Q: The target is limonene-1,2-epoxide hydrolase from Pseudonocardiaceae: MARQFGLLHRLYTECEVEITNIATNGEVVLTERFDVIRRGNWSARFWVCGTFVVRGGRVVLWRDYYDQAAFLGSCLAGVGRVAVAGVRGKR

The starting binder is a nanobody, numbered sequentially along its chain: QVQLQESGGGLVQPGGSLRLSCAASGSIKNFLFTGWYRQPPGKQREWVATIFSNGVTRYADSVKGRFAISRDNAKNTVYLQMNDLKPEDTAVYYCNALKGYKESWGQGTQVTVSS

This is the structural model for those sequences.
């Protein structure tokens, strides 16, 4: 499977996908999603539209489109949540 | 990480039927796809069938009309109903799934079609 998330993969250890819409046309799969990436107690959730080519049961192309400012905002909100939890002394 | 476990394999006579199950350790409703591959003796793994999260199914030409893939989201399980089995269907059958950004594979279940 081709990796289209170059620097993004450095930010997280886990990923979940919430598919809100999916359509297929031959080998092409179109999705609307909210992707959640996590690292430890940090998380970020962002809206994504993506196109996949699925051939023989395998993803041979994966292209995602998302607003980079919204993504950055979600990442920063995640940092804020971790910082607030630390200030409250929660372990 | 999702764990996938296949079951339902066995020995069956030509013309017979089997239903394979693939149980997932998490919710399958958000998997982009789940599917089945098989590896015949001495051959490379080959694709069998795929089901997408919207219910659309795809099949390899060699199994169309004989095999049916389905899923039960409440049980987090994907099924492969195999009918009119032939000796060339003998293989280890593997399920796979795409959860998040990662594709996962089961360990396989043996299907043997022999008289």
């Amino acid at each position: 499977m081709a990796r289209q998330f170059g620097l993004l993969h450095r930010l997280y250890t886990e990923c979940e996908v919430e598919i809100t819409n999916i359509a297929t046309n031959g080998e092409v799969v179109l999705t609307e999603r909210f992707d959640v990436i996590r690292r430890g107690n940090w998380s970020a959730r962002f809206w994504v539209c993506g196109t996949f080519v699925v051939r023989g049961g395998r993803v041979v192309l994966w292209r995602d489109y998302y607003d980079q400012a919204a993504f950055l905002g979600s990442c920063l909100a995640g940092v804020g949540r971790v910082a607030v939890a630390g200030v409250r002394g929660k372990r | 990480q999702v764990q996938l476990q296949e079951s339902g394999g066995g020995l069956v006579q030509p013309g017979g039927s089997l239903r394979l199950s693939c149980a997932a350790s998490g919710s399958i409703k958000n998997f982009l796809f789940t599917g089945w591959y098989r590896q015949p003796p001495g051959k490379q793994r080959e694709w069998v069938a795929t089901i997408f999260s919207n219910g659309v199914t795809r099949y390899a030409d060699s199994v169309k009309g004989r095999f049916a893939i389905s899923r039960d989201n409440a049980k987090n399980t994907v099924y492969l109903q195999m009918n009119d089995l032939k000796p060339e269907d003998t293989a280890v059958y593997y399920c796979n799934a795409l959860k998040g950004y990662k594709e996962s594979w089961g360990q396989g279940t043996q299907v043997t079609v022999s008289s």

A: Every structure and outcome here comes from computation, with no measured affinities behind it.

Q: Binder Leu98, in CDR3, rests against target Trp62. Hypothetically, would L98M make predicted binding worse or better?

A: Worse. Methionine still reaches Trp62, but contacts shift elsewhere, with binder Tyr101 leaving target Tyr12 and Val17. The more flexible side chain may support the loop less well.

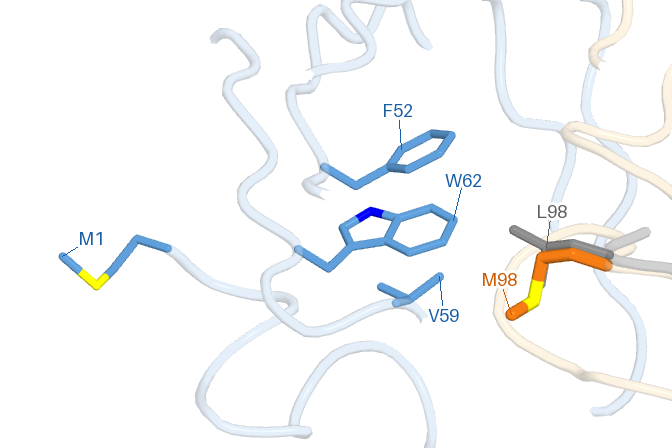
L98M near target Phe52, Val59 and Trp62, with the old side chain gray, the new one orange and target residues blue. Here and below, any dashes link polar atoms that lie close in one sampled model; some don't hold up in repeat predictions, and the text doesn't count them.

Q: Binder Phe33, in CDR1, touches target Val59, while Lys99, in CDR3, has no steady partner. What is your verdict on F33Y+K99Y: help, hindrance or neither?

A: A predicted help, so this mutant becomes the parent. Tyr33 spreads over target Val54, Gly57, Arg58 and Val59, hydrogen-bonding to the Val59 backbone. Tyr99 lies along target Glu16 and Val17, bonding to the Val17 backbone. Both engage target strands, and either could explain the gain.

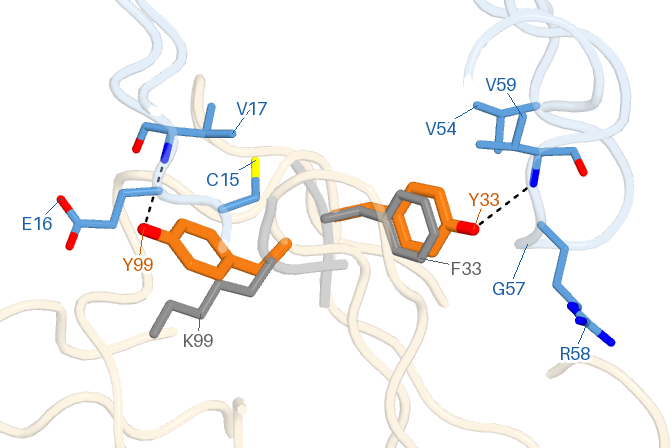
F33Y+K99Y with target Glu16, Val17, Val54 and Val59.

Q: Binder Leu32, in CDR1, meets target Phe52. Does L32A reduce binding?

A: Yes, the prediction is that it does. Alanine keeps that contact, but probably fills the hydrophobic space less completely.

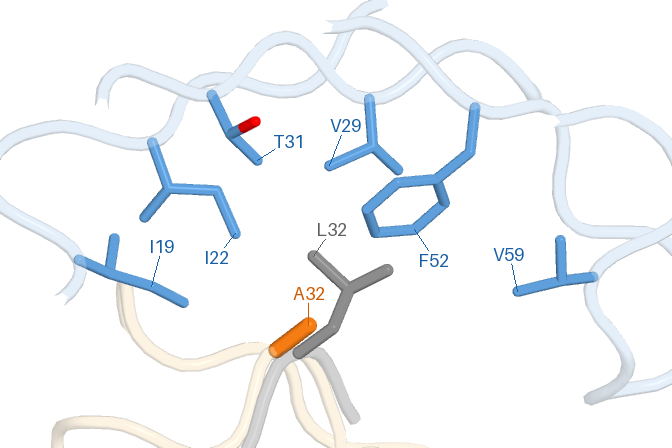
L32A with target Ile19, Val29 and Phe52.

Q: Binder Phe52, in CDR2, covers target Val29 and Val54. Binder Tyr99 holds target Glu16 and Val17. Gain, loss or no change from F52W+Y99W?

A: A large predicted loss. Trp52 stays on both valines, but Trp99 loses Val17, and binder Asn30 and Tyr37 lose hydrogen bonds to the target backbone. Either larger ring may be displacing the binder.

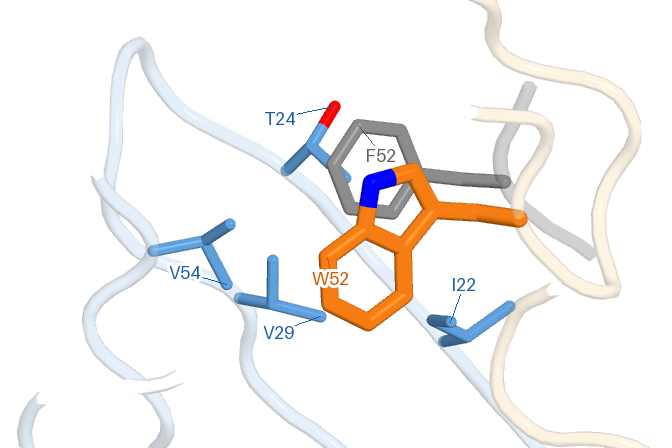
F52W with target Thr24, Val29 and Val54.

Q: In CDR2, binder Ser53 grazes target Ile19 and Ile22, and Asn54 contacts Ile22. Give me a call on S53G+N54D: keep, cut or indifferent?

A: Keep; predicted binding improves, and this is the new parent. Asp54 adds target Ala23 and hydrogen-bonds to Thr24 through both backbone and side chain. Binder Phe52 and Val56 also reach Thr24. Glycine may let the loop settle where aspartate can accept those bonds, though their contributions aren't separated.

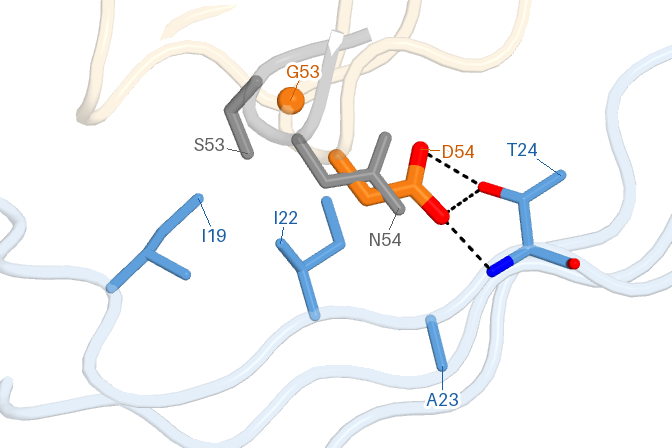
S53G+N54D with target Ile22, Ala23 and Thr24.

Q: Binder Tyr99 holds target Glu16 and Val17. Tyr101, also in CDR3, sits among target His9, Tyr12, Cys15 and Trp62, bonding to Asp35. Is binding lost with Y99E+Y101Q?

A: Yes, modelled binding declines. Glu99 only brushes Val17. Gln101 keeps Trp62 and bonds to His9 and Tyr12, but gives up Cys15 and Asp35. The new polar contacts apparently cannot replace what the rings provide.

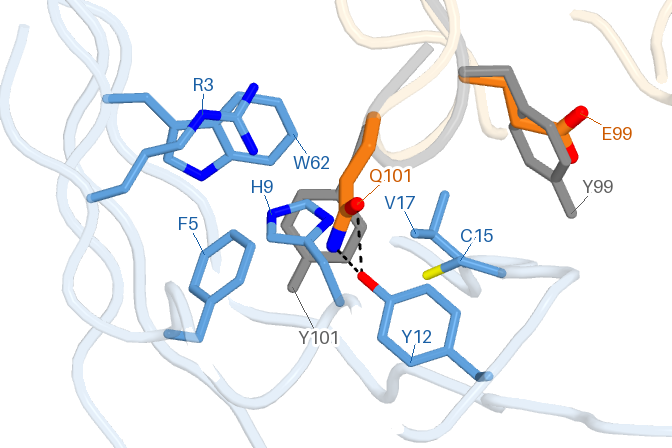
Y99E+Y101Q with target His9, Tyr12, Val17 and Trp62.

Q: Binder Tyr33 lies on target Val54 and Val59, and binder Asp54 bonds to target Thr24. Would Y33M+D54L make predicted binding worse or better?

A: Far worse. Met33 keeps both valines, but Leu54 moves toward target Ile19 and Asn21, and binder Asn30 loses its bond to Ile19. Leucine's side chain cannot hydrogen-bond to Thr24, which plausibly explains part of the drop.

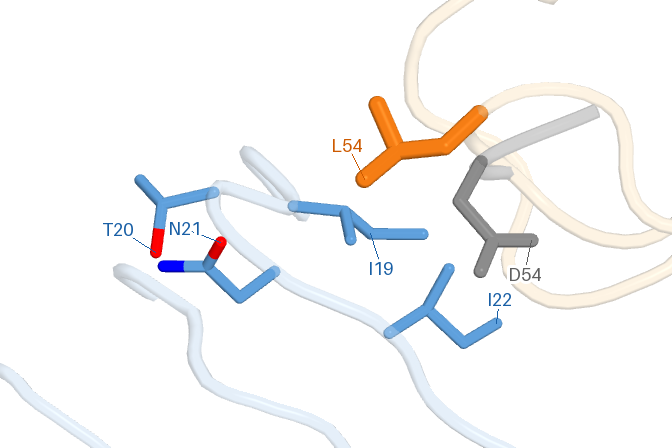
D54L with target Ile19, Asn21 and Ile22, the old binder laid onto the new pose.

Q: Binder Asn30, in CDR1, touches target Glu18 and bonds to the backbone of Val17 and Ile19. Binder Arg58, in CDR2, bonds to the target Gly26 backbone. Is N30T+R58Y a help, a hindrance or neither?

A: A major hindrance, as computed. Tyr58 keeps the Gly26 bond, while Thr30 loses its bonds. That points toward position 30, where asparagine's amide seems suited to pairing with a strand backbone.

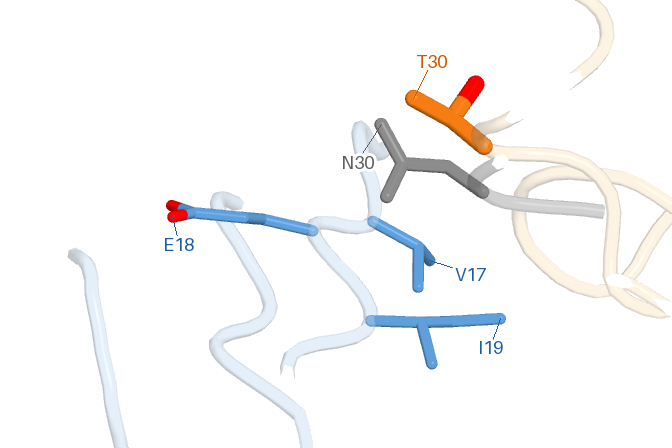
N30T with target Val17, Glu18 and Ile19.

Q: Binder Leu32 contacts target Val29 and Phe52, and binder Gly53 skims target Ile22. Does L32G+G53K reduce binding?

A: Yes, sharply in the prediction, and the binder has no reliable placement from which to read contacts. Removing a hydrophobic side chain could be responsible, as could crowding the CDR2 loop with lysine.

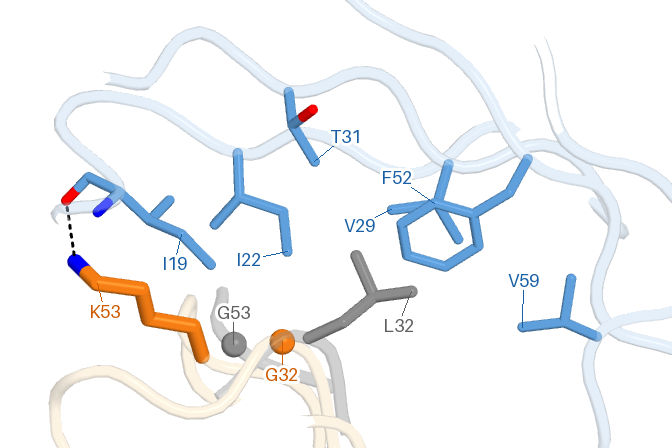
L32G+G53K with target Ile22, Val29 and Phe52.

Q: Binder Arg58 bonds to the target Gly26 backbone. Gain, loss or no change from R58H?

A: Essentially no predicted change, and the parent stays. Histidine makes the same bond, so arginine's length and charge seem unnecessary.

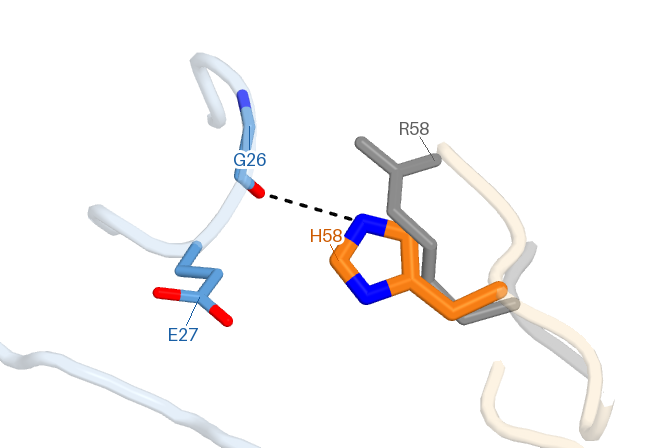
R58H with target Gly26 and Glu27.

Q: Binder Tyr99 lies along target Glu16 and bonds to the Val17 backbone. Keep, cut or indifferent on Y99I?

A: Cut; predicted binding worsens. Isoleucine finds no lasting contact. Made alone, this mutation suggests that tyrosine's reach and shape matter here, beyond simple hydrophobicity.

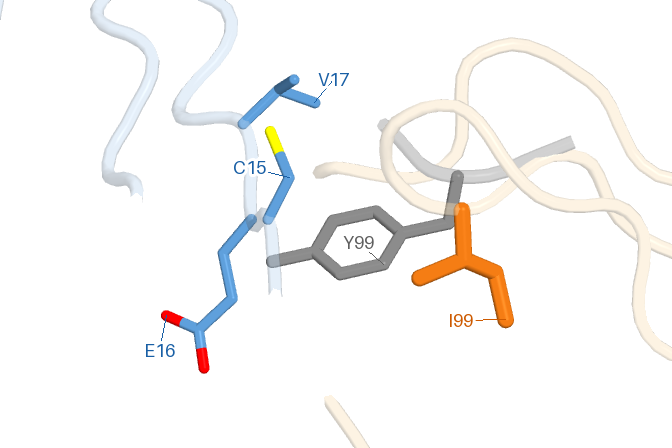
Y99I with target Cys15, Glu16 and Val17.

Q: Binder Phe31, in CDR1, only grazes target Ile19, while Tyr33 covers target Val54 and Val59. Is binding lost with F31A+Y33F?

A: Yes, predicted binding falls steeply. Both positions keep their contacts, yet binder Tyr99 loses target Val17 and binder Leu32 loses target Val29. Local contacts don't explain this; perhaps Phe31 supports the shape of CDR1.

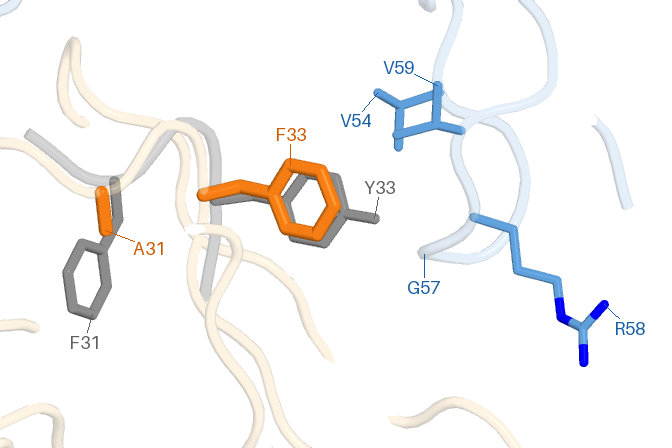
F31A+Y33F with target Val54, Gly57 and Val59.

Q: In the current parent, binder Leu98 makes only slight contact with target Val59. Would L98F make predicted binding worse or better?

A: Better, and it is carried forward. Phenylalanine reaches target Phe52, Val59 and Trp62, while binder Tyr33 regains Gly57 and its Val59 backbone bond. A broad, rigid ring probably fills this hydrophobic patch better than leucine or methionine.

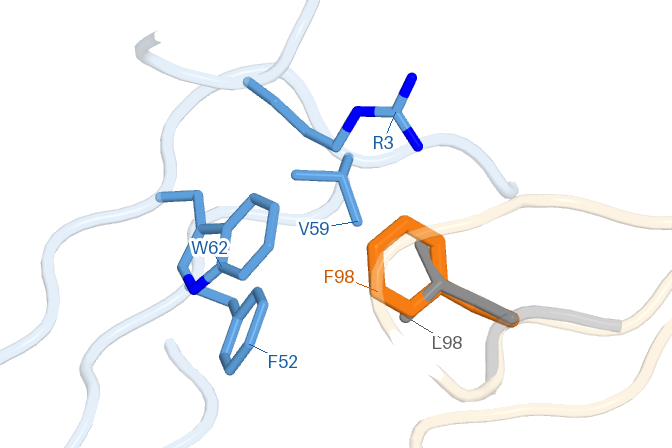
L98F with target Phe52, Val59 and Trp62.

Q: Binder Tyr33 now covers target Val54, Gly57 and Val59, bonding to the backbone of the latter two. Your verdict on Y33W: help, hindrance or neither?

A: A predicted hindrance. Tryptophan keeps the valines and adds target Phe52, but loses Gly57 and the backbone bonds. Neighbouring binder Leu32 shifts off target Val29, suggesting the ring is too bulky.

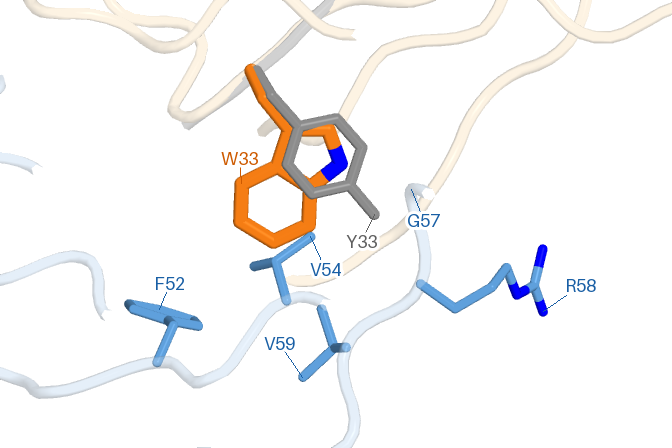
Y33W with target Phe52, Val54, Gly57 and Val59.

Q: Binder Leu32 contacts target Val29 and Phe52, and binder Tyr99 holds target Glu16 and Val17. Does L32F+Y99K reduce binding?

A: Yes, by a wide predicted margin. Phe32 touches much more of the target, including Ile19, Thr31 and Trp62, and Lys99 forms a salt bridge with Glu16. But the Val17 bond goes, and binder Phe98 loses target Phe52. Crowding by Phe32 and the missing tyrosine may both contribute.

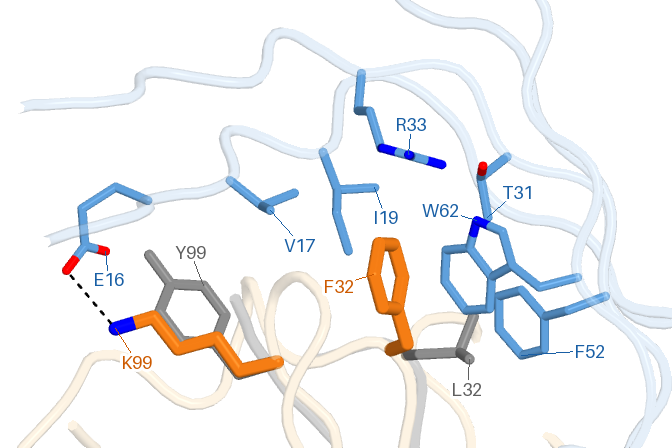
L32F+Y99K with target Glu16, Ile19, Phe52 and Trp62.

Q: Binder Phe31 brushes target Ile19. Binder Tyr101 sits among target His9, Tyr12, Cys15 and Trp62, bonding to Arg3 and Asp35. Gain, loss or no change from F31K+Y101K?

A: A heavy predicted loss. Lys101 forms salt bridges with target Asp35 and Asp64, but lies near positively charged Arg33 and keeps only Trp62 of that cluster. Lys31 still just brushes Ile19, while binder Asn30 loses its bond there. Losing either ring could be costly.

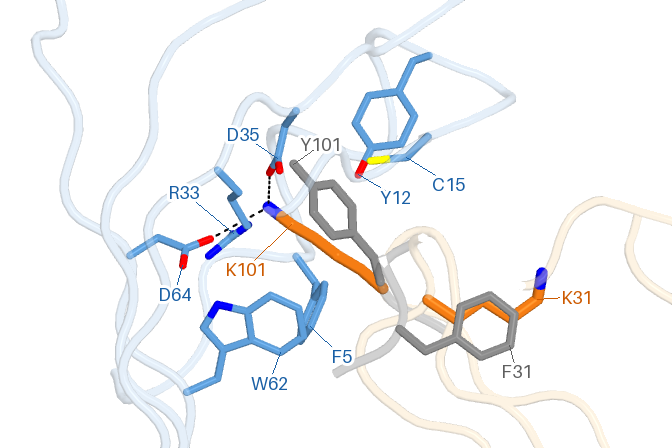
F31K+Y101K with target Arg33, Asp35, Trp62 and Asp64.

Q: Binder Asp54 touches target Ile22 and Ala23 and bonds to Thr24. Keep, cut or indifferent on D54R?

A: Cut; modelled binding weakens. Arginine keeps Ile22 and bonds to target Asn21, but abandons Thr24. That site seems to prefer a short hydrogen-bond acceptor.

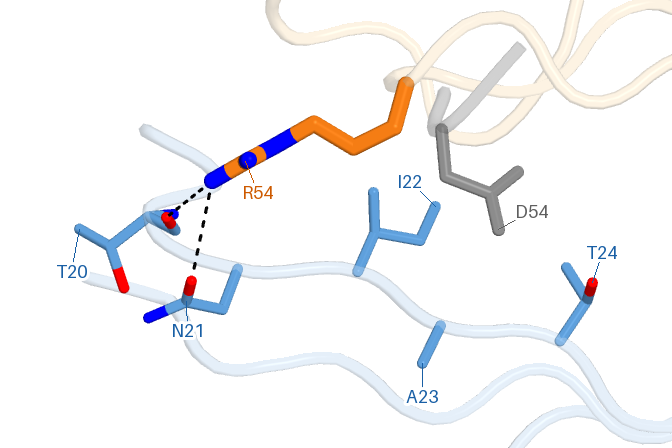
D54R with target Asn21, Ile22 and Thr24.

Q: Binder Tyr33 lies across target Val54, Gly57 and Val59, with backbone bonds to the latter two. Is binding lost with Y33F alone?

A: No, it's about preserved in the prediction, and the parent stays. The bonds vanish but the ring contacts remain, and binder Glu103 gains a salt bridge with target Arg58. The hydroxyl looks dispensable, which casts suspicion on F31A in the earlier pair, although that parent differed.

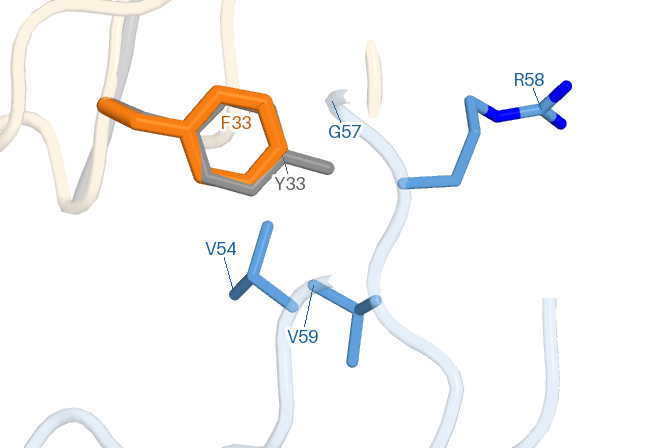
Y33F with target Val54, Gly57, Arg58 and Val59.

Q: Binder Arg58 bonds to target Gly26. Binder Tyr101 sits by target Tyr12, Cys15 and Trp62, bonding to Arg3 and Asp35. Would R58K+Y101F make predicted binding worse or better?

A: Neither, so the parent stands. Lys58 keeps the Gly26 bond. Phe101 loses its hydrogen bonds but nestles against target Cys15, Arg33, Phe52 and Trp62. The ring probably matters more than its hydroxyl.

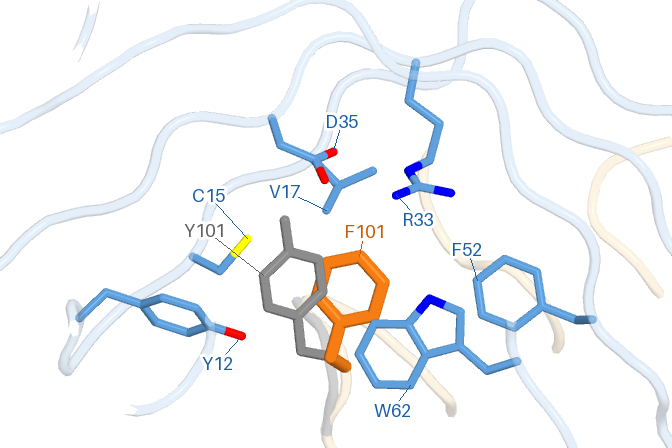
Y101F with target Cys15, Arg33, Phe52 and Trp62.

Q: Which design is best overall?

A: The one carrying F33Y+S53G+N54D+L98F+K99Y, predicted to bind far better than the start, with a confidently modelled interface: QVQLQESGGGLVQPGGSLRLSCAASGSIKNFLYTGWYRQPPGKQREWVATIFGDGVTRYADSVKGRFAISRDNAKNTVYLQMNDLKPEDTAVYYCNAFYGYKESWGQGTQVTVSS

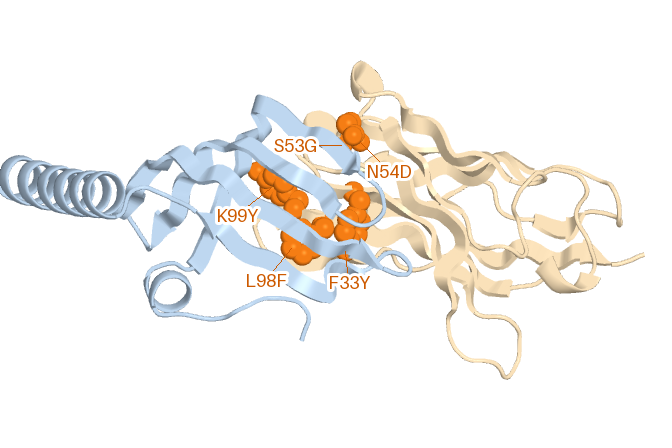
The whole final complex, with the target pale blue, the binder pale orange and side chains that differ from the start as orange spheres.

Q: What does this target want from a binder?

A: The predictions favor well-fitted hydrophobic side chains over its strands. That means binder Phe98 against target Phe52, Val59 and Trp62, a mid-sized leucine at binder position 32, and tyrosine or phenylalanine at 33 and 101. Binder Phe52 covers target Val29 and Val54, while framework Tyr37 and Trp47 meet the target loop at Gly56 and Gly57.

They also favor hydrogen bonds to the target backbone: binder Tyr99 to Val17, Asn30 to Ile19, and Asp54, alongside Gly53, to Thr24. Binder position 58 appears tolerant, and Phe31 seems worth keeping despite its slight contact.

They disfavor tryptophan at binder position 33, alanine at 32, methionine at 98, isoleucine at 99 and arginine at 54. Mutants that trade rings at 99 or 101 for charged side chains also fare worse, even with new salt bridges, though each carries a second mutation that may share the blame.